Client: At the site I'm asking about on the bacterial phosphocarrier protein NPr, a glutamate projects from a helix into the heavy-chain loops of an antibody Fv.

The target sequence is: MTKCTLKIVNEKGLHARASAKLVEVVEAFDAQAEVAKDGMSASGDSIMGLLMLAASKGTFIDVETSGPDAEALAEALTALVADKFGEGA

The starting Fv is: VH: EVKLVESGGGLVQPGGSLRLSCATSGFDFEDFYMAWVRQPPGKALEWLAFIRTPIRSGTTDYSASVKGRFTISRDNSQSILYLQMNTLRAEDSATYYCARVNAVYYPLDYWGQGTLVTVSA VL: QVLMTQTPLSLPVSLGDQASISCRSSQSIDVSNPFNSFEWYLQKPGQSPKLLIYKASNRFSGVPDRFSGSGSGTDFTLKISRVEAEDLGVYYCFQNIGGQGTFGGGTKLEIK

Here is the predicted structure of the unmutated complex.
């Protein structure tokens, strides 16, 4: 089980397209992710759940990964968020 | 913006040593793997080495052509990648590129402009 | 050691043509495995290489949709639907299995 806290740095935050990219990355690994903010949590494979977190620029999400690829998934999600979900802003 | 700038290239005699540096900016260096790739004049690209993040204990991989002679390393506090090249040979003459490796599927997504190394008697 | 064979070595085209570049690997590359990689890079004259395609078929940010990648196993293809002057240069395929990366020999896209 791997835990990390990620700062949202893209302009639109964890909106629909960013959430979809997060789900895509989670589903590529033999692992699961739980994403939490402000006492709420969502599965990393649920676009609607991630949207409900309302994570905006400058806020933090807590990510917990589990399963055989837990460390690789945590690393990939860290890079994804740091790279603004592939968005230029 | 993501920037990578190689330096330290030059003329060196066979059997000599040289250390290349890659100064990086515009991203959180410690969150990304890094790589060295070379290109002899007029020839194809050749991957040389990868170095992983501190989360992966900074583990490394080398091509057979340079294993035992070259050492990739990183200074995460200064955001600098290094390539120590020992026992240089004429066939090591090339432009050397550093590249950032994204941990999402591991592409070499940003490259520096390269630094030229010439090994000649 | 995975060998990557690109064909053709040189591909002369007229602007507006479709171009197709092949890369064959000596070992099967399972691109559904997130730890394996297969990319296409373009090196324009006098420039550093730039990423075009990753995971065999995904366009990198900013890459025009006239570029498409396909293939699986040992056979991979890059297609350019309508060649523009900015597409000229040398294309390289690249694979990484187990931390051991290999480039293909390159395909030069040039004007007839």
């Amino acid at each position: 089980m791997t835990k990390c806290t990620l700062k949202i740095v893209n302009e639109k935050g964890l909106h629909a397209r960013a959430s979809a990219k997060l789900v895509e990355v989670v589903e590529a690994f033999d692992a699961q992710a739980e994403v939490a903010k402000d006492g709420m949590s969502a599965s990393g494979d649920s676009i609607m759940g991630l949207l409900m977190l309302a994570a905006s620029k400058g806020t933090f999400i807590d990510v917990e990964t589990s399963g055989p690829d837990a460390e690789a998934l945590a690393e990939a999600l860290t890079a994804l968020v740091a790279d603004k979900f592939g968005e230029g802003a | 913006e993501v920037k990578l700038v190689e330096s330290g290239g030059g003329l060196v005699q066979p059997g000599g040593s040289l250390r290349l540096s890659c100064a990086t900016s515009g991203f959180d260096f410690e969150d990304f793997y890094m790589a060295w790739v070379r290109q002899p004049p007029g020839k194809a690209l050749e991957w040389l080495a990868f170095i992983r993040t501190p989360i992966r204990s900074g583990t490394t991989d080398y091509s057979a052509s340079v294993k035992g002679r070259f050492t990739i390393s990183r200074d995460n506090s200064q955001s600098i990648l290094y390539l120590q090249m020992n026992t240089l040979r004429a066939e090591d003459s090339a432009t050397y590129y550093c590249a950032r490796v994204n941990a999402v599927y591991y592409p070499l997504d940003y490259w520096g402009q390269g630094t030229l190394v010439t090994v000649s008697a | 050691q995975v060998l990557m064979t690109q064909t053709p070595l040189s591909l002369p085209v007229s602007l507006g043509d479709q171009a197709s570049i092949s890369c064959r690997s000596s070992q099967s590359i399972d691109v559904s495995n997130p730890f394996n990689s297969f990319e296409w890079y373009l090196q324009k004259p006098g420039q550093s290489p730039k990423l075009l395609i990753y995971k065999a078929s995904n366009r990198f940010s900013g890459v025009p949709d006239r570029f498409s990648g396909s293939g699986s196993g040992t056979d991979f293809t890059l297609k350019i639907s309508r060649v523009e002057a900015e597409d000229l240069g040398v294309y390289y395929c690249f694979q990484n299995i187990g931390g051991q990366g290999t480039f293909g020999g390159g395909t030069k896209l040039e004007i007839k």

Consultant: That glutamate is target E75. I'll mark binder residues HC or LC, for heavy or light chain, numbered sequentially along each chain rather than by an antibody scheme. Every structure and binding verdict here comes from computation, with no experiment behind it. Each mutant is built on the incumbent, the best design so far, and compared with it.

Client: What's the verdict on HC V104D?

Consultant: Unfavourable, with weaker predicted binding. This CDR-H3 valine rests against target A76 and L80, a nonpolar patch on the helix. With aspartate, the model finds no reliable binding arrangement. Burying a carboxylate there probably strips it of water without offering a polar partner.

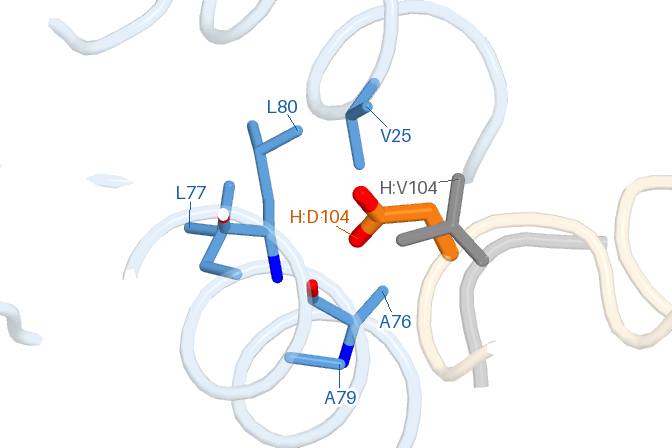
HC V104D laid onto the incumbent's pose near target V25, A76, L77, A79 and L80, with the old side chain gray, the new one orange and target residues blue. Dashes in these pictures mark polar contacts in a single prediction; a bond that most other predictions lack is treated as absent in the text.

Client: Can you tell me whether HC T53R damages the interface?

Consultant: Yes, binding is predicted to suffer. The threonine, in CDR-H2, hydrogen bonds to target E75, while the arginine mutant can't be placed with confidence. A positive charge beside a glutamate sounds attractive, but I infer that the space suits a short hydroxyl side chain better than a long one.

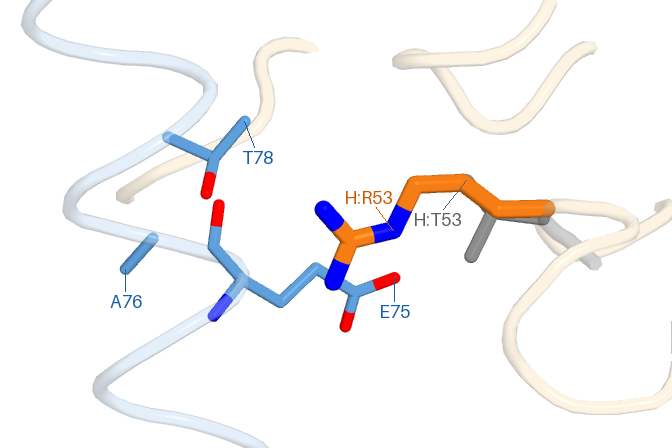
HC T53R laid onto the incumbent's pose, with target E75, A76 and T78.

Client: Is HC Y105M likely to make the binder stickier?

Consultant: No, it's predicted to be less sticky. The CDR-H3 tyrosine lies against target A28, and with methionine the docking becomes uncertain. The starting design may rely on that contact or on how the residue shapes the loop, but I can't separate the two.

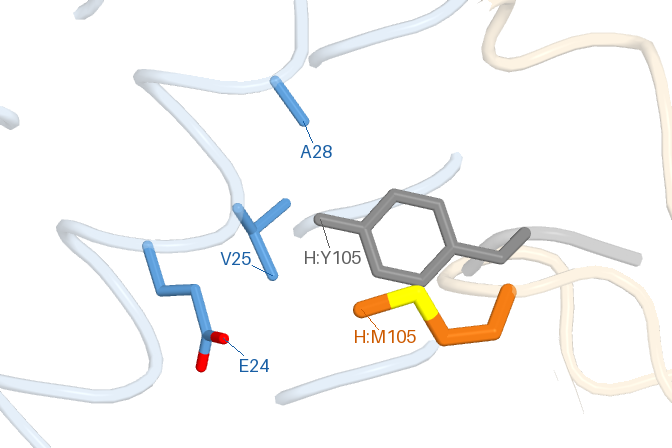
HC Y105M beside target E24, V25 and A28.

Client: True or false: HC R56N would outperform the incumbent.

Consultant: False, it's expected to underperform. This CDR-H2 arginine lies along target E75 and forms a salt bridge with it. Asparagine is shorter and neutral, so it can't make that ion pair, which may be why no dependable complex emerges.

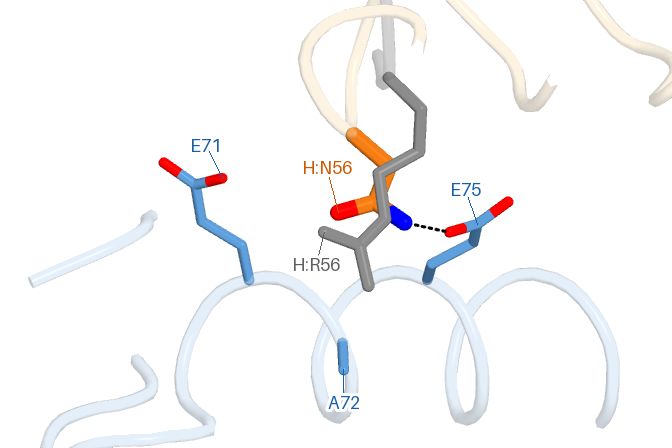
HC R56N beside target E71, A72 and E75.

Client: Does HC A103L together with HC Y105K represent an improvement?

Consultant: No, a predicted regression. In the incumbent's CDR-H3, the alanine meets target E75 and the tyrosine meets target A28; the mutant has no trustworthy placement. Leucine may crowd the helix, or lysine may substitute poorly for tyrosine here, but neither mutation is tested alone.

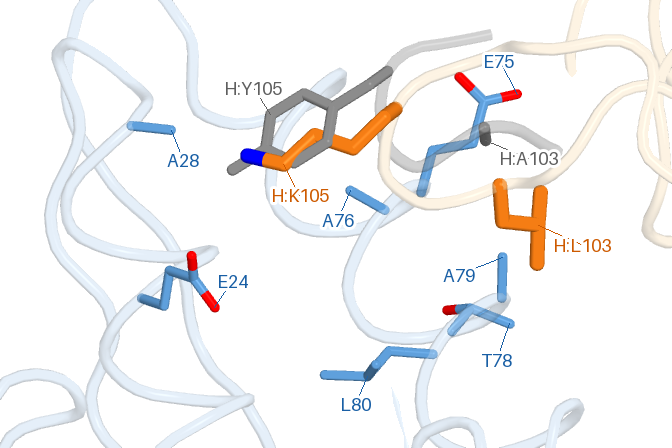
HC A103L and HC Y105K laid onto the incumbent's pose, with target residues including E24, A28, E75 and A79.

Client: Would HC F32E hurt how this binder sticks?

Consultant: Yes, it's predicted to hurt. The CDR-H1 phenylalanine covers target A79, and with glutamate the model no longer settles on a clear interface. A charged group is probably a poor partner for that methyl, especially on a helix that already carries E75 and D83. The starting design remains the incumbent.

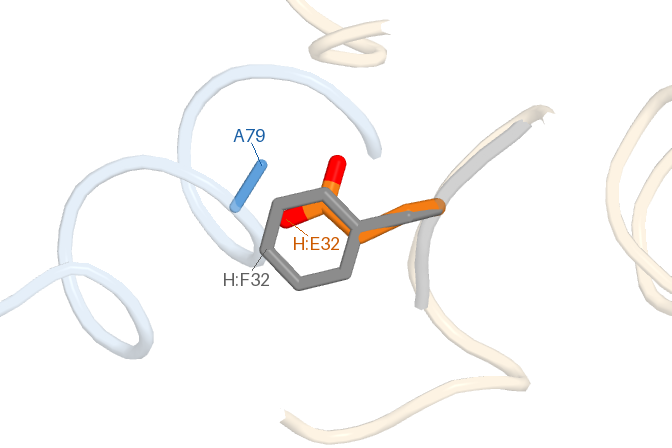
HC F32E laid onto the incumbent's pose, with target A79.

Client: What's the verdict on HC P54S with LC G98N?

Consultant: Very favourable: predicted binding improves greatly, and both mutations carry forward. Neither position, in CDR-H2 and CDR-L3 respectively, holds a steady contact with the target before or after. The changes appear elsewhere. HC T53 adds a backbone hydrogen bond to target E75, HC I55 settles against target E71, and HC D31 reaches target A82, while HC Y105 loses its packing against target A28.

Removing proline frees the backbone, and replacing glycine restricts it. The gains on either side of HC S54 suggest that CDR-H2 reseats itself, but the two mutations arrive together, so neither can claim the credit.

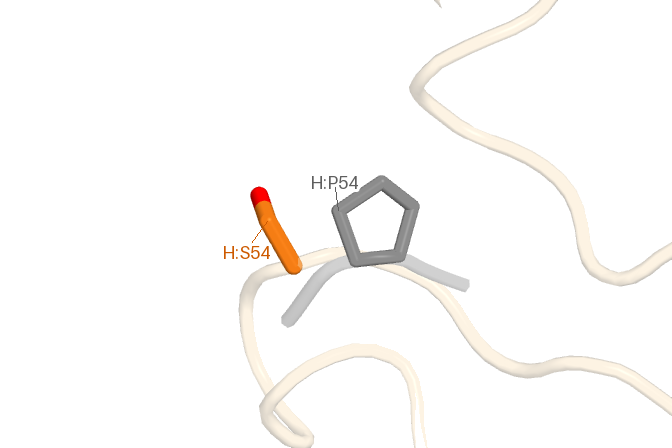
HC P54S, with no target residue near enough to be drawn.

Client: Would you be able to tell me whether HC Y33W damages the interface?

Consultant: No, it's predicted to benefit binding greatly, and this mutant becomes the incumbent. The CDR-H1 tyrosine both hydrogen bonds to target E75 and presses against it, and tryptophan does the same. The contacts alone therefore don't explain the gain. Possibly the broader indole fits more snugly, or its NH meets the carboxylate at a better angle.

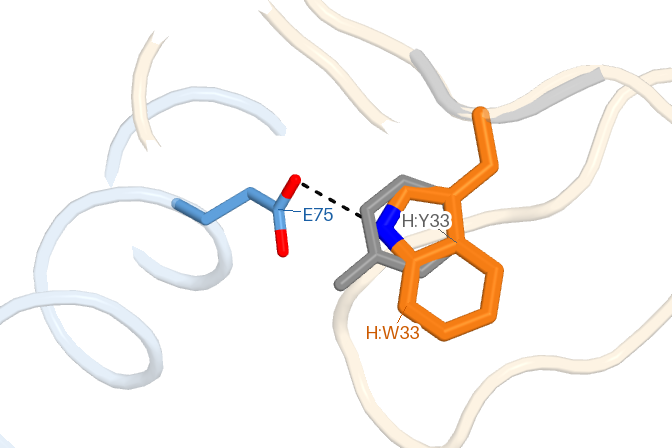
HC Y33W beside target E75.

Client: Is HC Y106F likely to make it stickier?

Consultant: No, it's modelled as far less sticky. This CDR-H3 tyrosine only grazes target F29 and A72, and phenylalanine keeps no consistent contact. So small a change in contacts hardly accounts for so large a loss. The missing hydroxyl may help support the binder's own loops, though that is a guess.

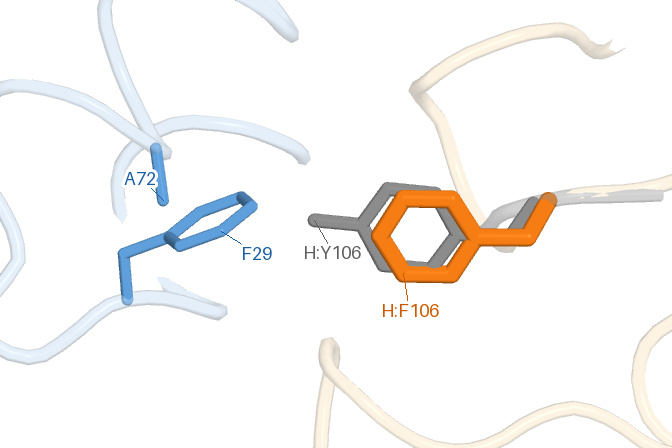
HC Y106F with target F29 and A72.

Client: True or false: LC V31L would outperform the incumbent.

Consultant: False, the two are predicted to roughly tie, so valine stays. Neither side chain at this CDR-L1 position engages the target steadily, and the extra carbon presumably has nothing on the target to grip.

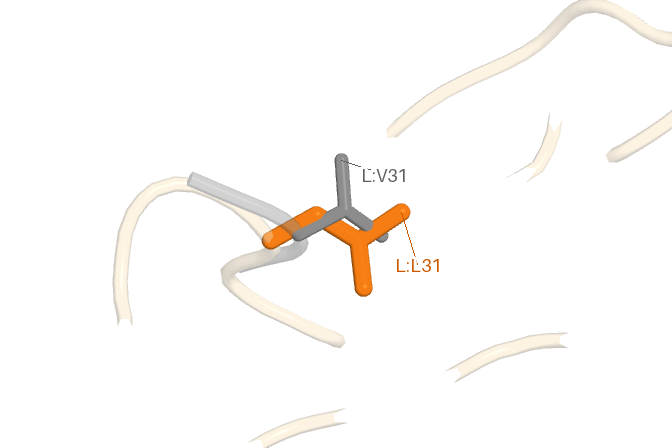
LC V31L, with no target residue close enough to show.

Client: Does HC D31A represent an improvement in binding?

Consultant: Yes, a predicted improvement, and it joins the incumbent. The CDR-H1 aspartate sits against target T78 and A82, whereas alanine keeps only T78. The design thus does better while touching less. My inference is that the aspartate's charge is a burden, with no salt bridge to repay its partial burial and an acidic surface nearby.

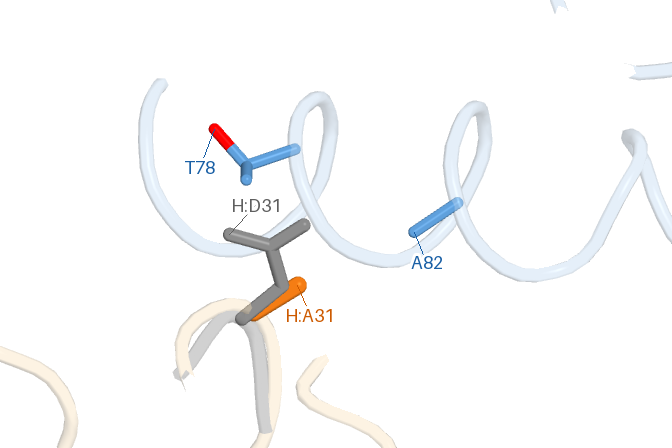
HC D31A beside target T78 and A82.

Client: Would HC R52K hurt how it sticks?

Consultant: No, no real effect is expected, and arginine is kept. Both residues merely brush target E75 from CDR-H2. Lysine preserves the positive charge, so this suggests some freedom in shape without telling us whether the charge matters.

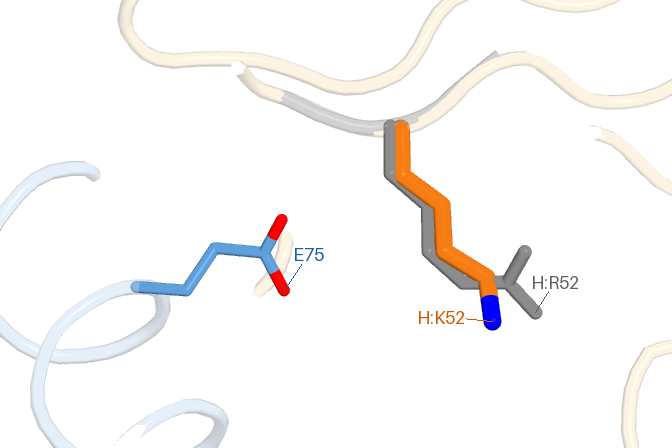
HC R52K near target E75.

Client: What's the verdict on HC T53H?

Consultant: Unfavourable, with much weaker predicted binding. In the incumbent, threonine nestles against target E75 and makes both side-chain and backbone hydrogen bonds to it. Histidine still touches E75 but makes neither bond, and HC R56 loses its contact with target A72. As with arginine at this position, the larger residue probably disturbs a close fit, even though it can hydrogen bond in principle.

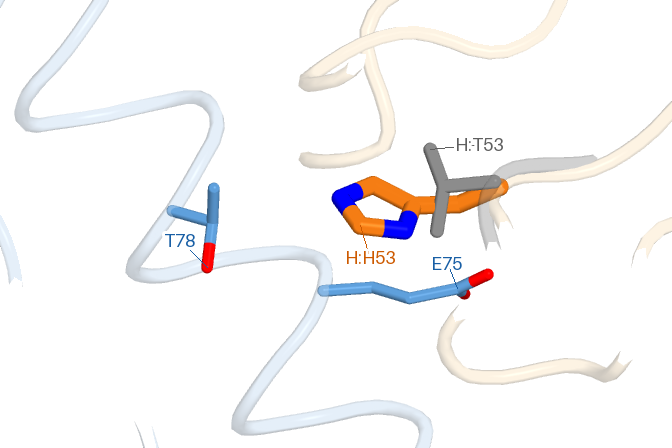
HC T53H beside target E75 and T78.

Client: Can you tell me whether HC Y105R damages the interface?

Consultant: No, predicted binding holds about level, and tyrosine stays. By now it only skims target E24 and A28, and arginine finds no lasting contact, so there is no steady salt bridge to E24. The earlier methionine and lysine mutants come from the starting design, where tyrosine sits more firmly on A28. The position may matter less in the present incumbent, or arginine may simply be better tolerated.

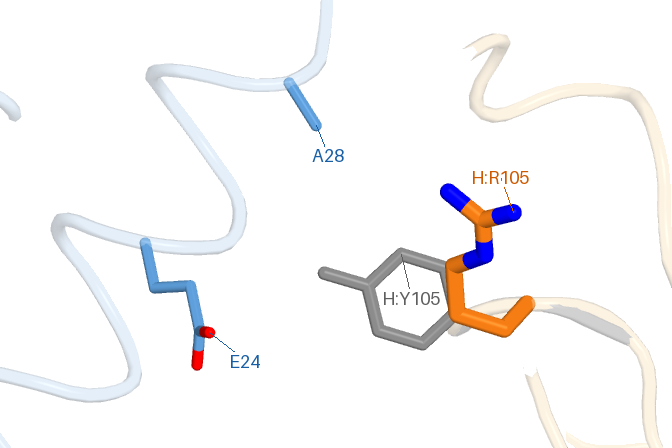
HC Y105R near target E24 and A28.

Client: Is HC W33Y with LC P34Y likely to make the binder stickier?

Consultant: No, it's predicted to be far less sticky, and neither mutation is kept. HC Y33 retains the hydrogen bond and packing with target E75. In CDR-L1, the new tyrosine keeps proline's contacts with target A28 and F29 and adds A76, so the contacts don't reveal the problem. Undoing the earlier tryptophan gain is a plausible cause, and the effect of LC P34Y alone is unknown.

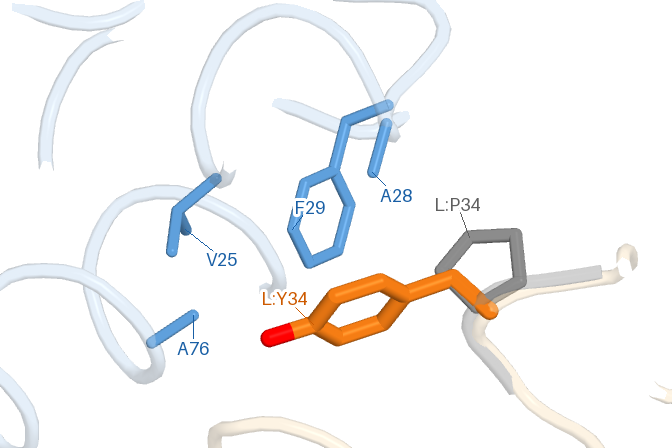
LC P34Y with target V25, A28, F29 and A76.

Client: Which design comes out best overall?

Consultant: The one carrying HC D31A, HC Y33W, HC P54S and LC G98N. Its predicted binding is far better than the starting design's, and its interface is modelled with confidence.

Its sequence is: VH: EVKLVESGGGLVQPGGSLRLSCATSGFDFEAFWMAWVRQPPGKALEWLAFIRTSIRSGTTDYSASVKGRFTISRDNSQSILYLQMNTLRAEDSATYYCARVNAVYYPLDYWGQGTLVTVSA VL: QVLMTQTPLSLPVSLGDQASISCRSSQSIDVSNPFNSFEWYLQKPGQSPKLLIYKASNRFSGVPDRFSGSGSGTDFTLKISRVEAEDLGVYYCFQNINGQGTFGGGTKLEIK

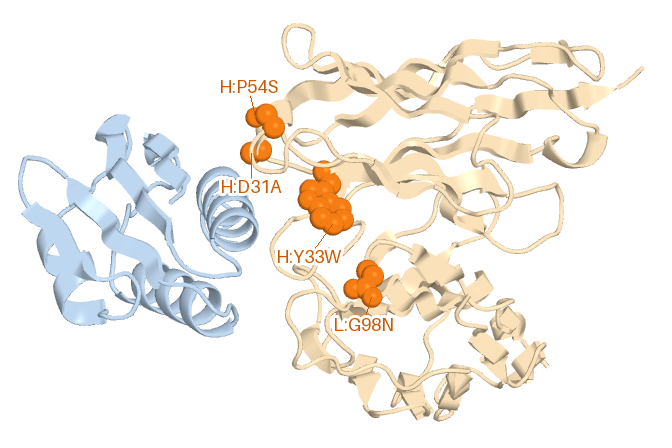
The final complex, with the target pale blue, the binder pale orange and the side chains that differ from the start as orange spheres.

Client: So what does this target want from a binder?

Consultant: The predictions favour a close-fitting pocket around target E75: the hydrogen-bonding indole of HC W33, the small hydroxyl side chain of HC T53, and the salt-bridging HC R56. HC I55 and HC A103 pack alongside.

Beside that pocket, they favour nonpolar side chains, with HC V104 on target V25, A76 and L80, and HC F32 on target A79 and A82. At the edge, small, neutral HC A31 is preferred to aspartate against target T78. LC P34 and LC F35 cover the area around target F29, and HC R100 and HC N102 make polar contacts with target D83, though no mutant isolates their contributions. HC D109 remains near D83, a possible repulsion that goes untested.

The predictions also favour keeping HC Y106, and HC S54 paired with LC N98, although these touch the target little or not at all. They argue against acidic residues at HC positions 31, 32 and 104, bulky replacements for HC T53, and trading HC R56 for a short, neutral side chain.